User: The target is an AsnC-family transcriptional regulator from Alteromonadales, and the binder is a 76-residue minibinder.
Target sequence: MAKKHIKLDRMNRRILSELQSNARISNHDLSEIIGLSPSACLQRVKALEDAGFIIGYTMVTNVDKLCINVKAYAHFTLKSNTYEHCAVFEKGIRKYIEVVDCMKVNGSINYIAFMMCSTIEDFNRVCNDMMQGALGIEKITSHFVLDTAKWFGGYPLETLEWKAQEE
Starting design: MSFNHSGEDEYAQAVELAKEILEESPDLKQLVEAAKELRKAGKSDAEILEALKEKYGDKFSETAILLAMNIAKLLQ

The two are predicted to dock like this:
């Protein structure tokens, strides 16, 4: 028999949706919602994790209540956007803990990163360090965050088109 | 906001970045001036934050207030 990818059947889709809404749900409560035995539910969750459909769990804090901070979206333009230049940049950018996430994009800039630092002075120092590094950066521009108008609350799995299930 | 490699003082660069933020977000000027005045009056960062949240919290997020306090320290 040929190897099979895990199927995203109706039960697995519901599991993903429930976990996205409440990642701290007990396996017992999740199994009751889905209509599975606890052991079947647990096995499905583990399989989804092992297959890479669930890439991790994290808690989200309101940093403004905890820390003095500044937040910015940094736009990176590389001197060249060949595969090799992008790989060098991506490897280097992962070393900066101040970079919360970083997305490769199309258009006039190449990457957008969300950055968080204690002060504008720290932000400036981190960006200067990046410019002086061997990351191939031509230009960094920044947009400081004035408000979080909508908090990340999960992906819109209910409205997206699910991939066809086949083998 | 652009970053260049130069021999310039990092502090001076941070001051210029703060000025650019204010030029692009002039609404923050009110918060920055209020923060400067409270610091001149001897208030701590915690006291300034609470005072600004009380007076300006219906118009500005805590994110904006924290940014304005950062700017005020650089531009005092």
């Amino acid at each position: 028999m040929a190897k099979k990818h895990i199927k995203l059947d109706r039960m697995n889709r519901r599991i993903l949706s429930e976990l996205q809404s409440n990642a701290r749900i007990s396996n017992h409560d999740l199994s009751e919602i889905i209509g599975l035995s606890p052991s079947a539910c647990l096995q499905r969750v583990k399989a989804l994790e092992d297959a890479g459909f669930i890439i991790g769990y994290t808690m989200v804090t309101n940093v403004d209540k905890l820390c003095i901070n500044v937040k910015a979206y940094a736009h990176f333009t590389l001197k060249s956007n060949t595969y090799e230049h992008c790989a060098v940049f991506e490897k280097g950018i992962r070393k900066y803990i101040e970079v919360v996430d970083c997305m490769k994009v199309n258009g006039s800039i190449n990457y957008i990163a969300f950055m968080m630092c204690s002060t504008i002075e720290d932000f400036n120092r981190v960006c200067n360090d990046m410019m002086q590094g061997a990351l191939g950066i031509e230009k960094i521009t920044s947009h400081f965050v004035l408000d979080t108008a909508k908090w990340f609350g999960g992906y819109p799995l209910e409205t997206l088109e699910w991939k066809a299930q086949e083998e | 906001m652009s970053f260049n490699h130069s021999g310039e003082d990092e502090y001076a660069q941070a001051v210029e970045l703060a000025k650019e933020i204010l030029e692009e977000s002039p609404d923050l000027k009110q918060l920055v001036e209020a923060a400067k005045e409270l610091r001149k009056a001897g208030k701590s960062d915690a006291e300034i934050l609470e005072a600004l949240k009380e007076k300006y919290g219906d118009k500005f997020s805590e994110t904006a207030i924290l940014l304005a306090m950062n700017i005020a320290k650089l531009l005092q």
How does the starting design sit on the target?

Advisor: Its first and fourth helices, with the loop before each, make most of the contacts. In helix 1, the binder's L17 packs on the target's I120, F123 and F144, and I21 also reaches F144. In helix 4, the binder's L67 covers the target's V70, I120 and F144, while L74 packs on I120. Polar contacts surround this greasy patch: the binder's Q13 bonds to the target's N124 and N128, T63 to D64, and N70 to the backbone of I120. In the first loop, the binder's F3 packs around the target's F123 and M131. A structure prediction model produced both the poses and the binding outcomes discussed here; none of them is a measurement. The starting design is the first reference, and a mutant replaces it only if predicted to bind better.

User: True or false: relative to the reference, Q13E, A64D and L74T together would favor binding to the target.

Advisor: False; the mutant is predicted to disfavor binding, so the reference stays. E13 keeps its bond to the target's N128 but loses the one to N124. D64 of the binder loses the backbone pairing that A64 had with the target's L146, and T74 only grazes I120. A likely factor is that threonine is smaller and less greasy than leucine, but the three replacements can't be separated.

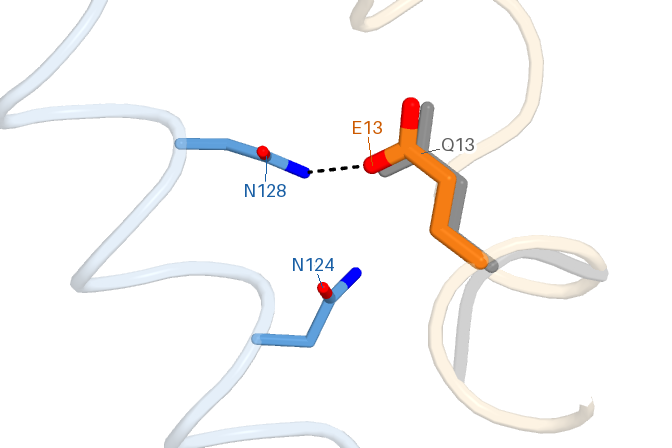
Q13E near the target's N124 and N128, with the old side chain in gray, the new one in orange and the target's residues in blue. Throughout, dashed lines are the polar contacts of just the one model drawn; the discussion ignores those that don't recur across predictions.

User: What's the likely effect of E10M, Y11G, N70T and L74A?

Advisor: Likely a loss in binding, by the prediction, so the reference is unchanged. Most direct contacts survive: M10 keeps its backbone bond to the target's N124, T70 still bonds to the backbone of I120, and A74 still packs on I120. G11 gives up a slight touch on E121. The clearer losses are at unchanged residues, as Q13 drops its bond to N124 and L17 no longer packs on I120 or F123. The contacts don't show which replacement is responsible.

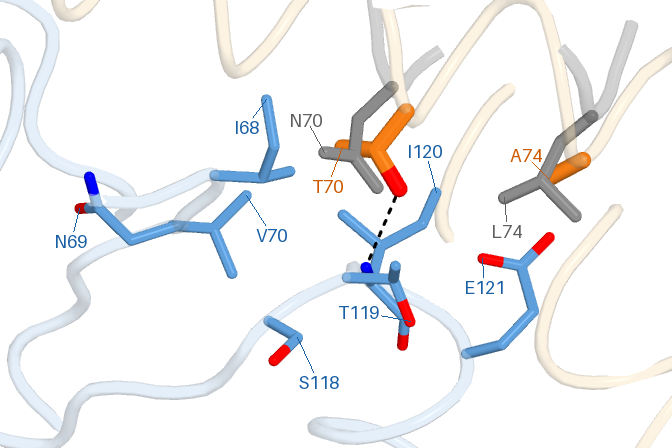
N70T and L74A beside target residues including V70, T119, I120 and E121.

User: True or false: D9G, in the loop before helix 1, would boost the binder's affinity for the target.

Advisor: False; predicted affinity stays level, and the reference stands. Neither D9 nor G9 has a steady contact with the target, which probably explains why so little changes.

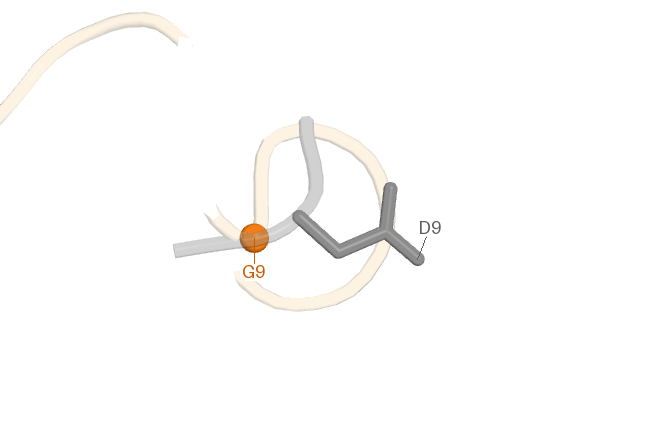
D9G in the binder's first loop, with no target residue close enough to be drawn.

User: Does I71R, in helix 4, sacrifice binding strength?

Advisor: Yes, and the predicted loss is large. The reference is kept. I71 only brushes the target's I120, yet with arginine there the model no longer places the binder with confidence. Arginine is long and charged, so it probably suits the greasy surroundings of I120 poorly.

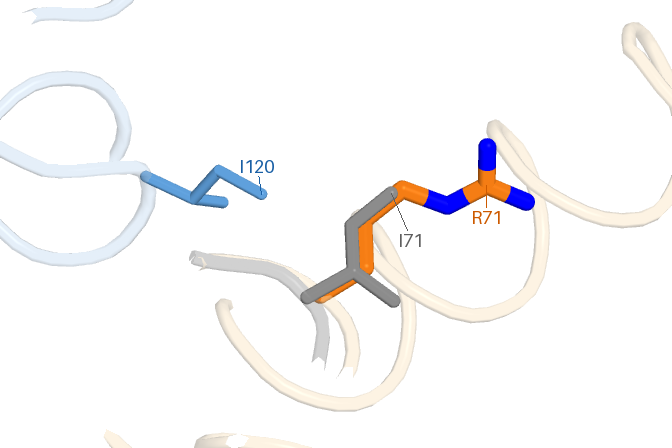
I71R close to the target's I120.

User: Tighter or looser binding after H5F, in the first loop?

Advisor: Neither, really: the modelled binding is about the same, so H5 stays in the reference. H5 packs on the target's Q132, whereas F5 reaches N124, C127, N128 and I140. Meanwhile the binder's F3 lets go of C127. The new contacts bring no predicted gain, and the contacts alone don't explain why.

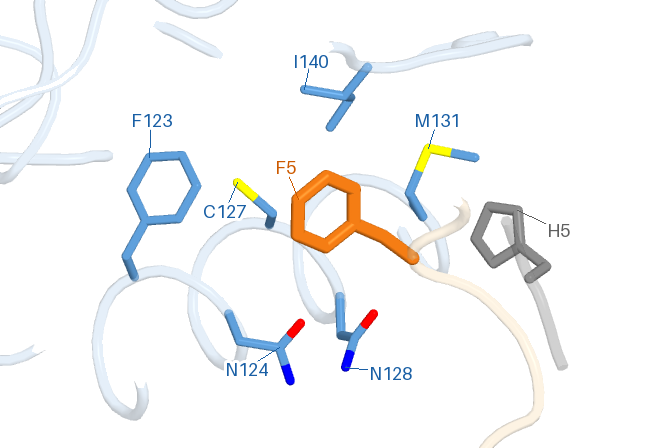
H5F, with the old binder laid onto the new pose, near the target's F123, N124, C127, N128, M131 and I140.

User: True or false: relative to the reference, L66H in helix 4 would favor binding.

Advisor: True, by the prediction, and this mutant becomes the reference. L66 merely packs on the target's D64. H66 bonds to both D64 and N69 and also packs on I68. A polar ring that can carry positive charge probably suits an acidic neighbor better than leucine does. As the only replacement, L66H accounts for the gain.

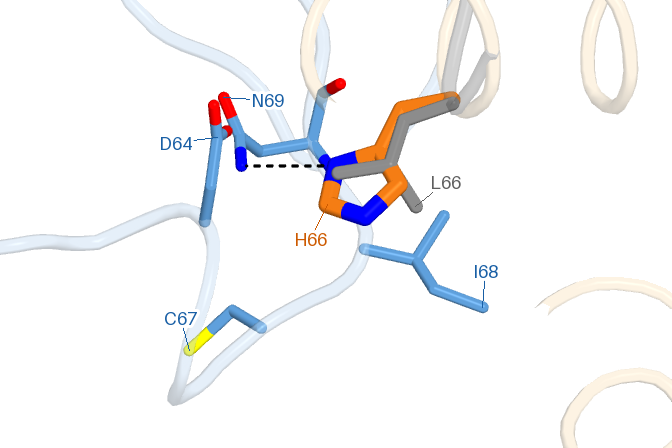
L66H among the target's D64, C67, I68 and N69.

User: What's the likely effect of L17W, in the middle of helix 1?

Advisor: Likely a loss in binding, according to the model, so L17 remains. W17 still packs on the target's F123 and F144 and adds N124, but it loses I120. The binder's F3 also loses N124. The larger side chain probably fits this spot less well, even though it is just as greasy.

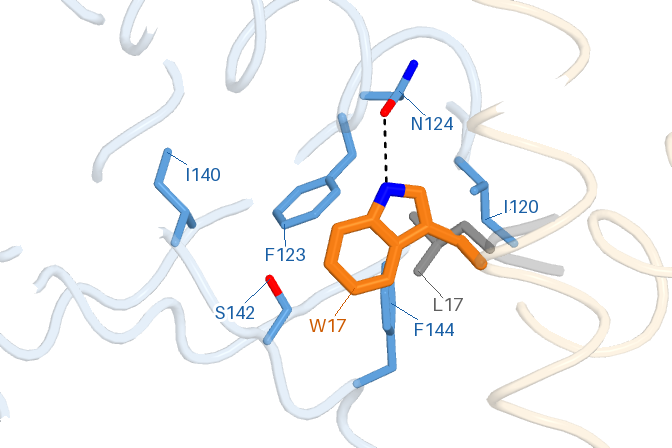
L17W facing target residues including I120, F123, N124 and F144.

User: True or false: M1S, S6N, D27E and A46I together would boost the binder's affinity.

Advisor: True, predicted affinity goes up, and all four replacements are carried forward. The contacts don't explain it. In this pose S1 loses the backbone pairing that M1 had with the target's S142, and N6 has no steady contact. E27 and I46 only graze the target, at L146 and I68. The gain belongs to the group, with no way to assign it to one residue.

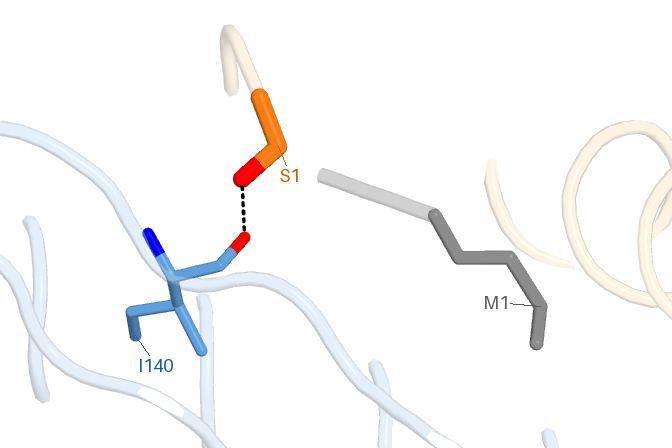
M1S, with the old binder laid onto the new pose, near the target's I140.

User: Does combining E10P, L17S, T63Q and N70Q sacrifice binding strength?

Advisor: Yes, some strength is predicted to be lost, and the reference holds. P10 loses the backbone bond to the target's N124. S17 only skims I120 and N124, where L17 had packed on I120, F123 and F144. Q63 trades contacts with V145 and L146 for K71 and T148, and Q70 loses its bond to the backbone of I120. Swapping leucine for small, polar serine on a greasy patch is a plausible cause, though not an isolated one.

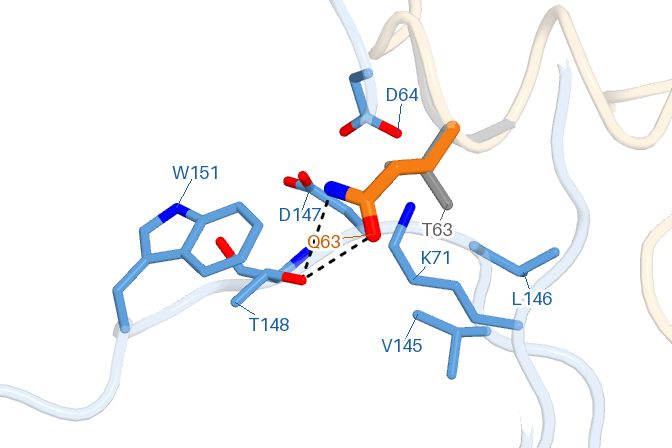
T63Q, one of the four replacements, near target residues including D64, K71, D147 and T148.

User: Tighter or looser binding after Y11I, L67I and L74I?

Advisor: Looser, the model predicts, so none of the three is kept. I11 loses the packing Y11 had on the target's E121. I67 holds on to F144 but loses I120, while I74 keeps both I120 and E121. H66 also loses its bond to N69. Isoleucine is as greasy as leucine but shaped differently, which may matter at position 67; the grouping leaves that open.

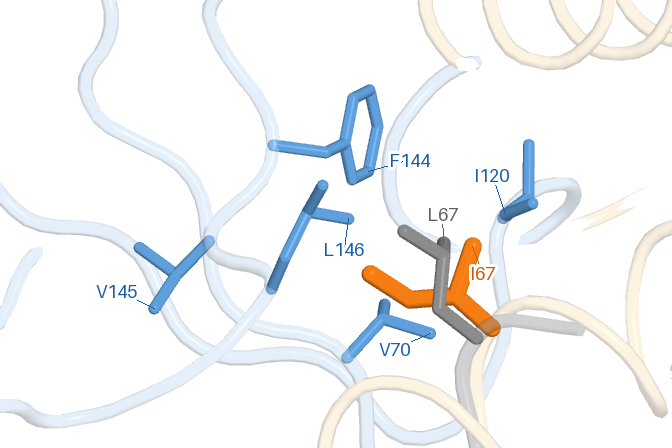
L67I beside target residues including V70, I120 and F144.

User: True or false: relative to the reference, H5F with N70S would favor binding to the target.

Advisor: True, in the prediction, and both replacements enter the reference. F5 again packs on the target's N124, C127, N128 and I140. S70 is smaller than N70 and gives up packing on V70 and T119, yet it keeps the bond to the backbone of I120. Around it, the binder's L67 gains V70, and both I21 and I71 now pack on I120. The shorter side chain may let these greasy neighbors settle closer. H5F alone was level in an earlier reference, which hints at N70S or the pairing without proving either.

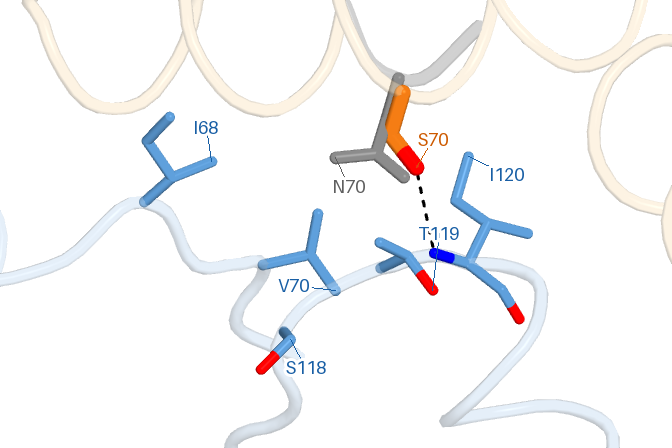
N70S near target residues including V70, T119 and I120.

User: What's the likely effect of N4E, D9G and E10S, all in the first loop?

Advisor: Likely a gain in binding, by the prediction, and the reference now takes all three. E4 packs on the target's K139, an opposite charge that probably helps. S10 gives up E10's salt bridge with R125 but keeps the backbone bond to N124. Nearby, the backbones of G7 and E8 gain bonds to Q132 and N128. D9G was level by itself earlier, but the group's gain can't be divided among its members.

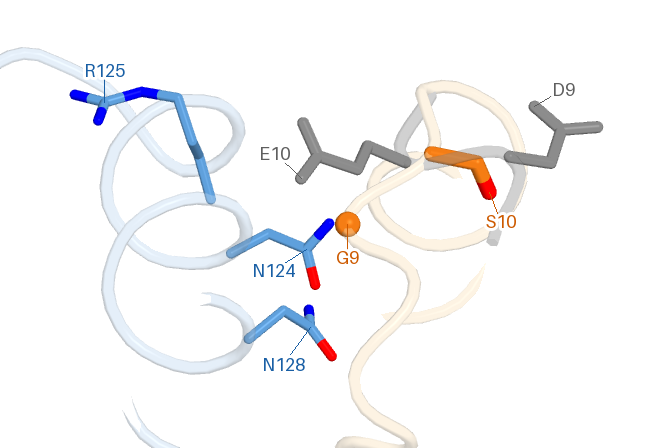
D9G and E10S near the target's N124, R125 and N128.

User: True or false: T63Q, alone this time, would boost the binder's affinity.

Advisor: False; predicted affinity stays level, and T63 stays. Q63 loses the bonds to the target's D64 and the packing on V145 and L146, but it bonds to K71, D147 and T148 instead. One polar set probably makes up for the other.

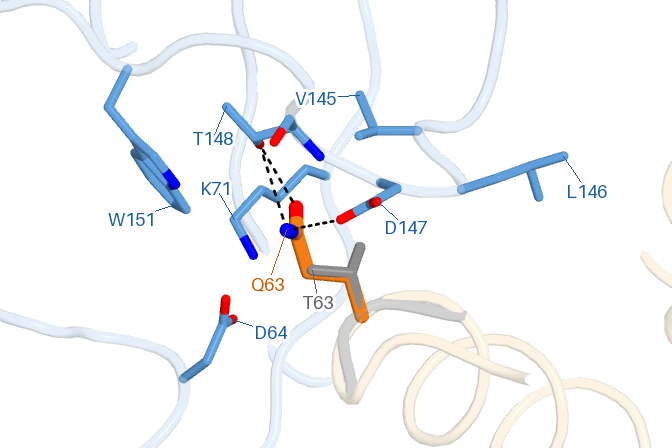
T63Q near target residues including D64, K71, L146, D147 and T148.

User: Does Y11L, at the start of helix 1, sacrifice binding strength?

Advisor: No, strength is preserved in the prediction, though with no gain to carry forward. Y11 packs on the target's E121 and L11 barely meets it, so that contact probably contributes little.

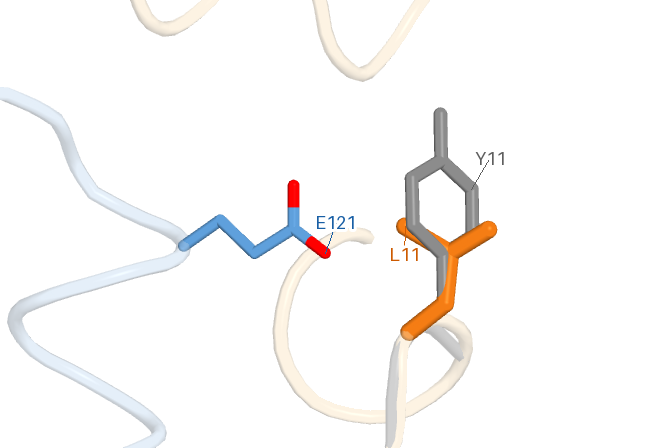
Y11L near the target's E121.

User: Tighter or looser binding after L17I, E27K, E62F and L67A?

Advisor: Much looser, as modelled, and the reference stays. I17 still packs on the target's I120 and F144, and F62 still packs on D64. K27 loses only a faint touch on L146. The biggest direct loss is at position 67, where alanine just skims V70 and I120 and no longer reaches F144. Losing that greasy bulk is a likely contributor, but four replacements came together.

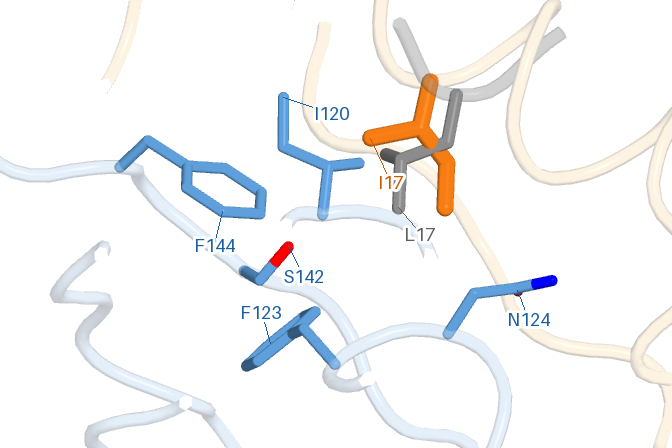
L17I near target residues including I120, F123, N124 and F144.

User: So which design comes out best?

Advisor: The reference set by N4E, D9G and E10S. It also carries L66H, M1S, S6N, D27E, A46I, H5F and N70S, and its predicted binding is far better than the starting design's.
Final design: SSFEFNGEGSYAQAVELAKEILEESPELKQLVEAAKELRKAGKSDIEILEALKEKYGDKFSETAIHLAMSIAKLLQ

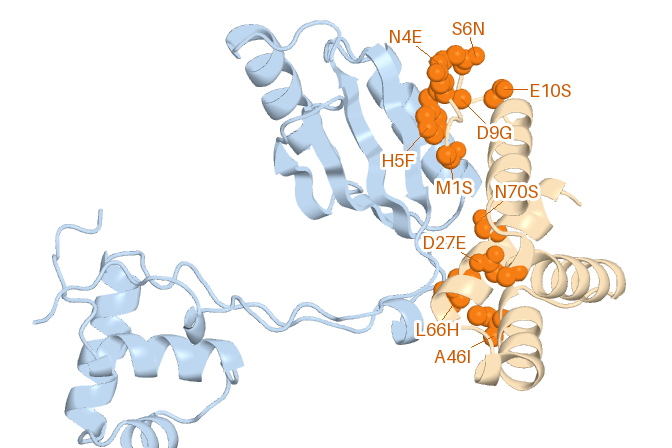
The whole final complex, with the target in pale blue, the binder in pale orange and the side chains that differ from the start as orange spheres.

User: What does this target want from a binder?

Advisor: The predictions favor a greasy core against the target's V70, I120 and F144, filled by the binder's L17, I21, L67, I71 and L74. Leucine looks best kept at 17: tryptophan alone lost, and serine and isoleucine appeared only in losing groups. Leucine is also the safer choice at 67 and 74, though their replacements were never tested alone. Avoid arginine at 71.

Around that core, polar side chains that match their neighbors are favored. Histidine at 66, beside the target's D64 and N69, has the clearest support. Serine at 70, bonding to the backbone of I120, and glutamate at 4, beside K139, both came in winning groups, so their individual shares are uncertain. Position 63 accepts threonine or glutamine.

In the first loop, phenylalanine at 5 packs well but was level alone, and backbone bonds to N124, N128 and Q132 accompany the best prediction. Position 11 tolerates leucine in place of tyrosine. New contacts alone are a poor guide: H5F gained several without a predicted benefit.